# Side-chain replacements in a nanobody modelled against a DNA glycosylase

The starting design was a 120-residue nanobody set against a partly helical surface of a DNA-3-methyladenine glycosylase 2 family protein from Promicromonospora.

Target sequence, possibly a single domain: MSDAPAVTPTPTWGEVFPWFREVMAEDDAWYVGQVDSKTDIGIARLADAAVTRLKSLPVGRLFPAVRRVERLDELTWPKHRLLNALHRGGCFTGDDLSYMVIAEMLSWESVGPVIVKQILEVVALEEIRASTTR

Starting nanobody: EVQLVESGGGLVQPGGSLRLSCTTSTSLSSIVIMGWYRQAPGKQRELVASITNRGRTFYADSMKGRFTISRDNARNTVFLEMNNLTTEDTAVYYCNAIAPKDRYEFDDYWGQGTQVTVSS

Residues are numbered sequentially along each chain, without an antibody scheme. The binder's CDR1 rested on target Pro58, Tyr99 and Val101, and CDR2 met Met100, Val101 and Glu104. CDR3 lay along the helical target residues Gly60, Arg61, Arg67 and Arg68. All structures and binding outcomes were computed, and none was measured. Each mutant was compared with the baseline, the best design up to that point.

## Glu105Tyr

Glu105 in CDR3 only grazed target Pro64 and Arg67. When tyrosine took its place, predicted affinity rose, and the mutant became the baseline. Tyr105 packed against Pro64, probably because an aromatic face suits a proline ring better than a carboxylate does.

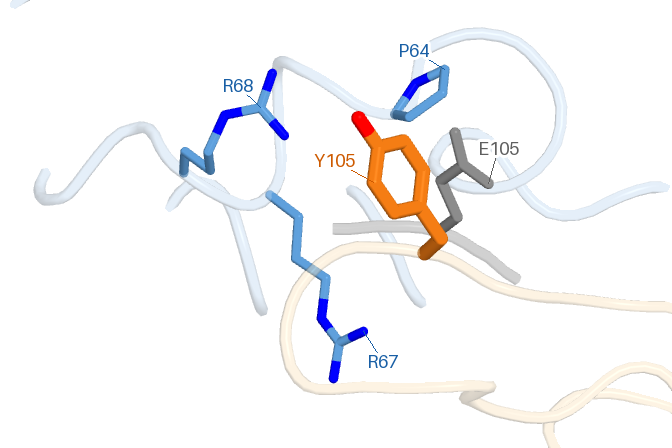
Glu105Tyr beside target Pro64, Arg67 and Arg68, with the old side chain gray, the new one orange and target residues blue. The close-ups each come from a single predicted structure, whose polar contacts are dashed; the description keeps to bonds found in a majority of the models.

## Ile33Leu and Tyr104Gln

Ile33 in CDR1 touched target Val101, and Tyr104 in CDR3 touched target Arg68. With Ile33Leu and Tyr104Gln together, computed affinity improved greatly, and both were carried forward. Leu33 now also reached target Pro58, while Gln104 added Pro64. Binder Arg54 gained a hydrogen bond to the target Tyr99 backbone, and binder Thr52 lost one to Glu104. Leucine's shape may bridge the nonpolar patch better, but neither replacement was tested alone.

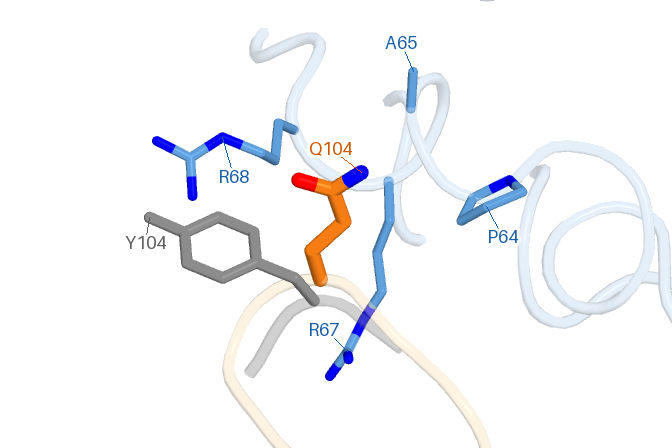
Tyr104Gln with target Pro64, Ala65, Arg67 and Arg68.

## Leu33Ile and Asp102Thr

Leu33 spanned target Pro58 and Val101, while Asp102 in CDR3 made a backbone hydrogen bond to target Arg67. Combining Leu33Ile with Asp102Thr sharply reduced predicted binding. Thr102 kept the backbone bond, and hydrogen bonds appeared elsewhere, but Ile33 no longer reached Pro58. This was consistent with a preference for leucine, although Thr102 may have contributed.

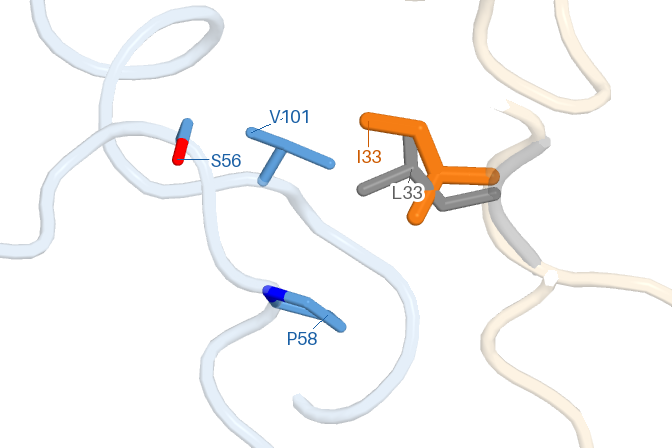
Leu33Ile with target Ser56, Pro58 and Val101.

## Arg54Ala and Arg56Asn

In CDR2, Arg54 bonded to the target Tyr99 backbone, touched Met100 and formed a salt bridge with Glu104. Binder Arg56 touched Glu104 and hydrogen-bonded to Ser107. When they became alanine and asparagine respectively, predicted affinity held, and the baseline stayed. Ala54 made little contact, but Asn56 and binder Thr52 formed hydrogen bonds to Glu104, possibly compensating.

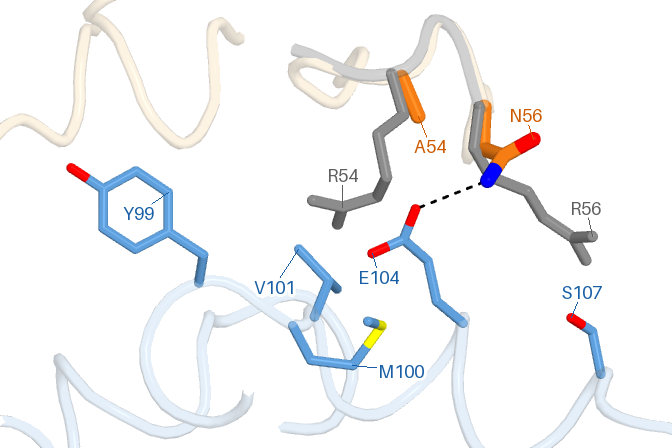
Arg54Ala and Arg56Asn with target Tyr99, Met100, Val101, Glu104 and Ser107.

## Arg54Thr

Arg54, which engaged target Tyr99, Met100 and Glu104, was next replaced alone by threonine. Computed affinity diminished relative to the baseline. Thr54 merely brushed Glu104, suggesting that losing arginine's reach and charge was costly without a compensating neighbour.

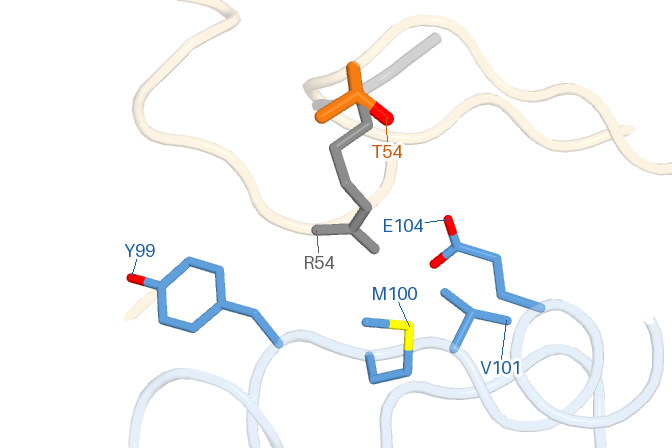
Arg54Thr with target Tyr99, Met100, Val101 and Glu104.

## Asp108Asn

Asp108 in CDR3 formed a salt bridge with target Arg61. Replacement by asparagine reduced modelled binding. The neutral amide scarcely met Arg61, and binder Leu33 lost contact with target Pro58. Either change could have contributed.

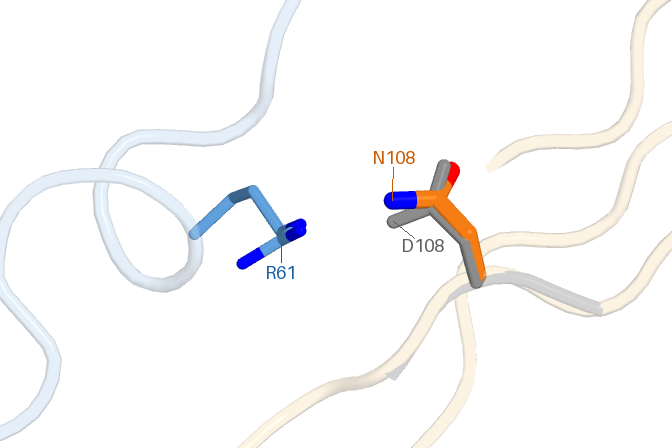
Asp108Asn with target Arg61.

## Asn53Trp

Asn53 in CDR2 lay at the edge of target Tyr99. When tryptophan was introduced, predicted affinity held, and the replacement was not kept. Trp53 packed against Tyr99, but binder Arg54 lost its bond to that residue's backbone, so the two effects may have cancelled.

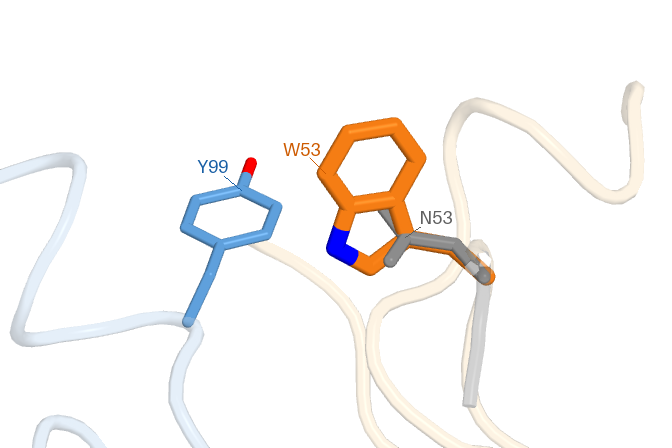
Asn53Trp with target Tyr99.

## Phe106His

Phe106 in CDR3 sat among target Gly60, Arg61, Arg67, Ser98 and Tyr99. With histidine there, computed affinity dropped far below the baseline. The mutant could not be placed reliably on the target, leaving its contacts unknown. A smaller, more polar ring presumably filled this site poorly.

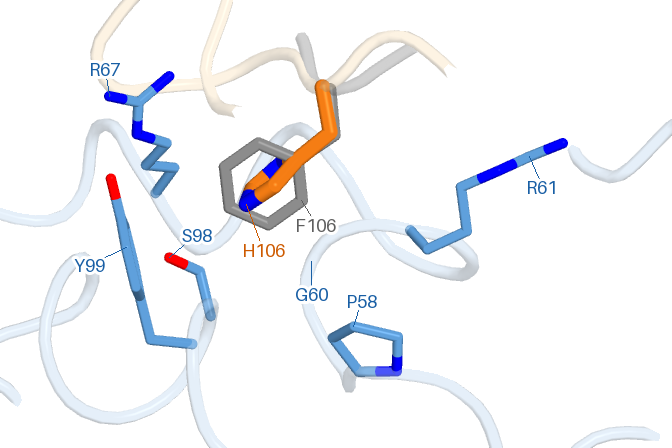
Phe106His laid onto the earlier design's pose, with target Pro58, Gly60, Arg61, Arg67, Ser98 and Tyr99.

## Leu33Met

Leu33, lying against target Pro58 and Val101, was changed to methionine. This reduced predicted binding. Met33 kept Pro58 but lost Val101, and binder Arg54 lost its bond to Tyr99, although Thr52 regained its bond to Glu104. Isoleucine and methionine each reached only one side of the patch, suggesting that shape mattered beyond hydrophobicity.

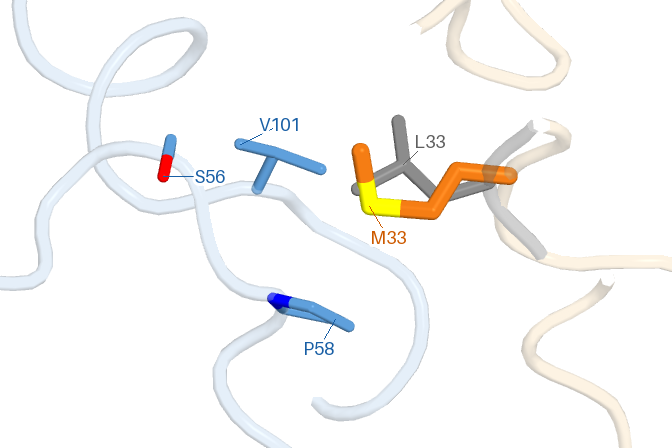
Leu33Met with target Ser56, Pro58 and Val101.

## Val32Pro and Arg54Tyr

Val32 in CDR1 rested on target Pro58 and Tyr99, while Arg54 engaged target Tyr99, Met100 and Glu104. When they became proline and tyrosine respectively, predicted affinity fell steeply. Pro32 kept valine's partners, but Tyr54 hardly reached Glu104, and binder Leu33, Arg56 and Phe58 each lost a contact. Both loops may have been disturbed, and the two effects could not be separated here.

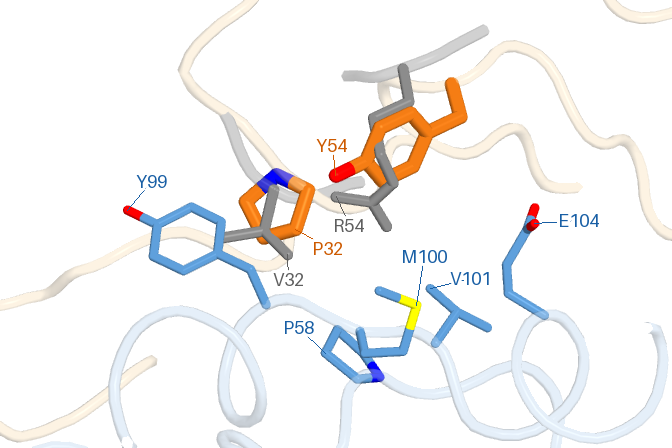
Val32Pro and Arg54Tyr with target Pro58, Tyr99, Met100, Val101 and Glu104.

## Arg56Phe

Binder Arg56 lay against target Glu104 and hydrogen-bonded to Ser107. With phenylalanine in its place, computed affinity improved, giving a new baseline. Phe56 covered target Ala103 and Glu104, while binder Phe58 moved from target Val101 and Glu104 to Lys55 and Ser56. A flat ring probably suited the exposed carbon atoms of this helix, though the shift of Phe58 may also have helped.

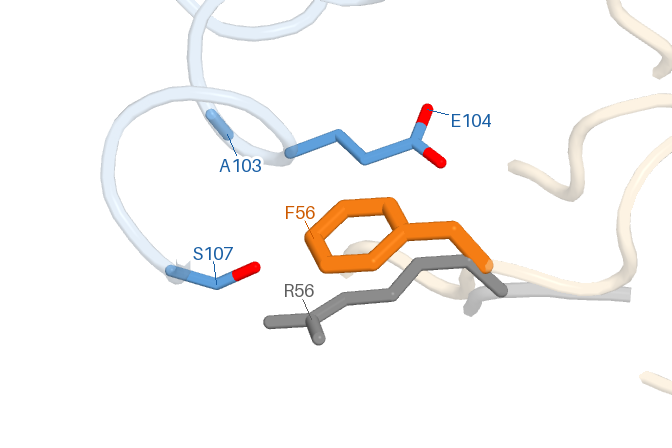
Arg56Phe with target Ala103, Glu104 and Ser107.

## Phe56Ile

Phe56, now on target Ala103 and Glu104, was replaced by isoleucine. The change reduced modelled binding. Ile56 retained only Glu104, so a shorter, branched side chain apparently could not cover the same surface.

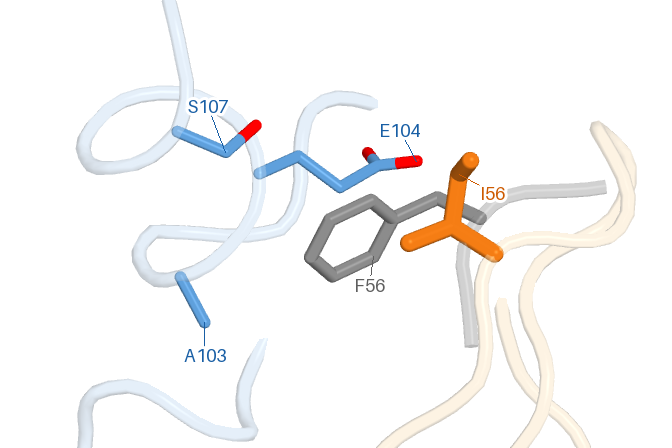
Phe56Ile with target Ala103, Glu104 and Ser107.

## Gln104Gly

Binder Gln104 touched target Pro64 and Arg68, hydrogen-bonding to the latter. When it became glycine, predicted affinity fell. Those contacts disappeared, and a backbone bond to target Arg67 formed at Gly104 while that from binder Asp102 was lost. Reduced packing and a more flexible loop were plausible causes.

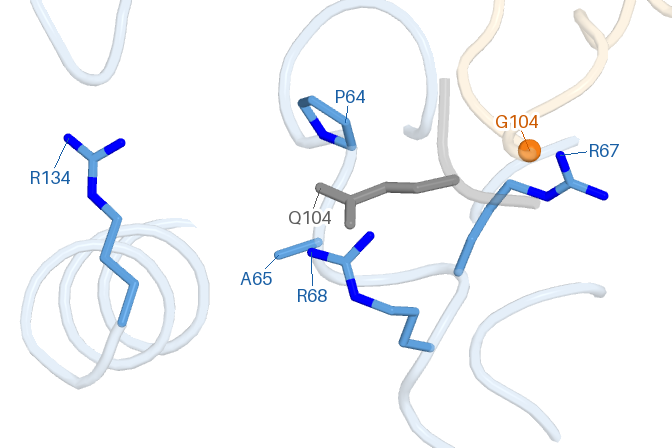
Gln104Gly with target Pro64, Ala65, Arg67, Arg68 and Arg134.

## Val32Pro

Val32, in contact with target Pro58 and Tyr99, was this time changed to proline alone. Computed affinity diminished greatly against the baseline. Pro32 kept only Tyr99, while binder Pro100 gained contact with Tyr99 and Phe106 with Pro58. Because the earlier proline mutant fared badly even with both contacts intact, proline's constrained backbone and missing amide hydrogen may have been responsible.

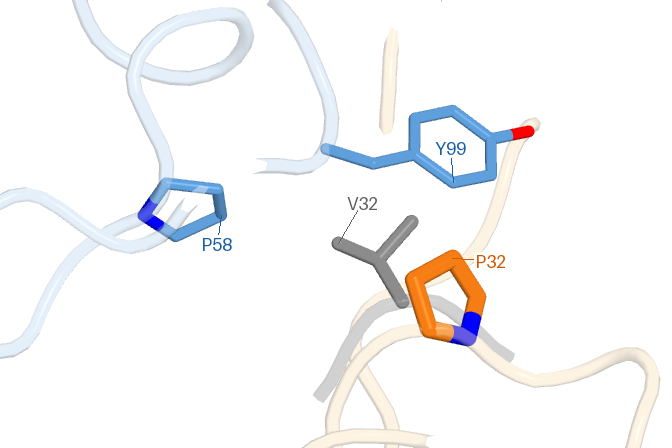
Val32Pro with target Pro58 and Tyr99.

## Ser30Thr

Ser30 in CDR1 made only glancing contact with target Tyr99. Replacement by threonine did not appreciably alter predicted binding and was not retained. Thr30 remained just as peripheral, probably leaving its extra methyl group with nothing to meet.

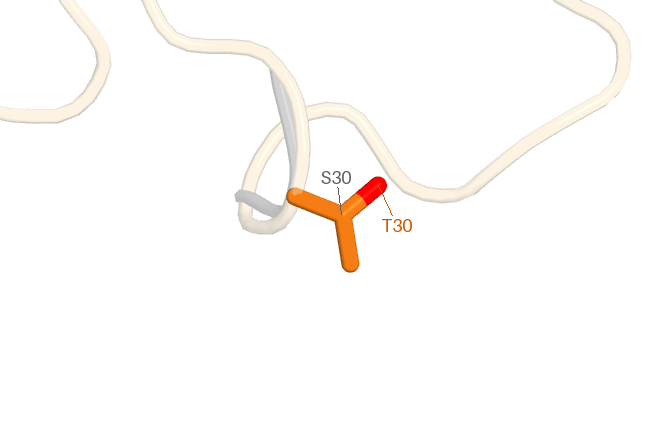
Ser30Thr, with no target residue close enough to be drawn.

## Asp108Ser

Asp108 still paired with target Arg61. When serine replaced it, predicted affinity held, and the baseline was unchanged. The salt bridge was lost, and binder Phe106 exchanged its packing against Arg61 for a backbone hydrogen bond. That bond may have compensated, so the earlier asparagine result, obtained on a different baseline, did not establish a need for charge.

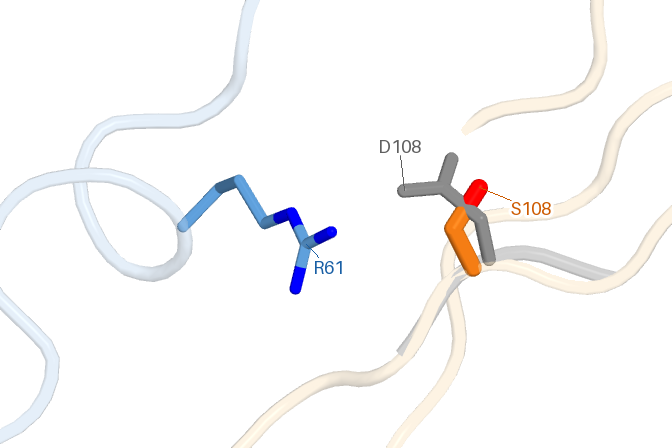
Asp108Ser with target Arg61.

## Asp102Trp

Asp102 met target Arg67 through a backbone hydrogen bond. With tryptophan there, computed affinity fell below the baseline. Trp102 scarcely touched Arg67, and binder Gln104 lost contact with target Pro64, suggesting that the bulky ring displaced this part of CDR3.

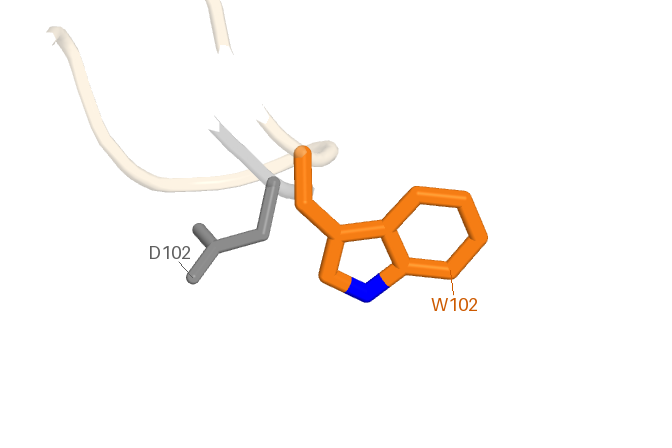
Asp102Trp, with no target residue near enough to be shown.

## Ile33Leu, Arg56Phe, Tyr104Gln and Glu105Tyr combined

The best design overall carried these four replacements. Its interface was modelled with confidence, and its predicted binding was far better than that of the starting nanobody.

Final sequence: EVQLVESGGGLVQPGGSLRLSCTTSTSLSSIVLMGWYRQAPGKQRELVASITNRGFTFYADSMKGRFTISRDNARNTVFLEMNNLTTEDTAVYYCNAIAPKDRQYFDDYWGQGTQVTVSS

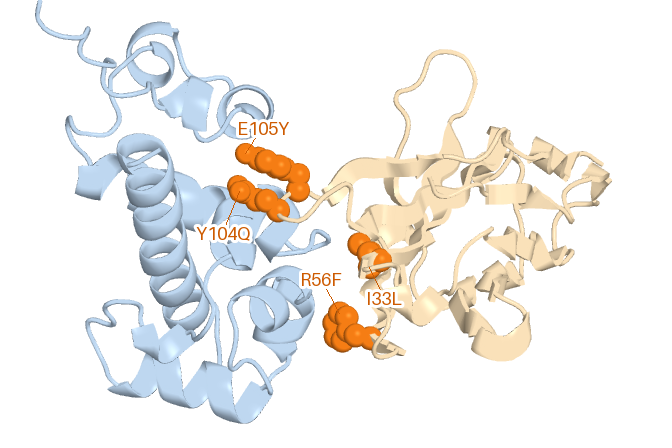
The whole final complex, with the target pale blue, the binder pale orange and side chains that differ from the start as orange spheres.

Taken together, the predictions favored a closely fitted nonpolar core: binder Phe106 between the target's Arg61 and Tyr99 regions, Val32 on Pro58 and Tyr99, and Leu33 bridging Pro58 and Val101. In CDR2 they favored an aromatic ring at position 56 over target Ala103 and Glu104, and a long, positive Arg54, although alanine was tolerated alongside Asn56. In CDR3 they favored Tyr105 against target Pro64, with a hydrogen bond to Arg134 in the final model, and a polar Gln104 reaching Arg68.

Binder positions 30 and 53 tolerated the replacements tried, and position 108 accepted serine but not asparagine. The predictions weighed most heavily against proline at 32 and histidine at 106. They also disfavored methionine at 33, threonine at 54, isoleucine at 56, tryptophan at 102 and glycine at 104, each of which gave up an existing contact with the target.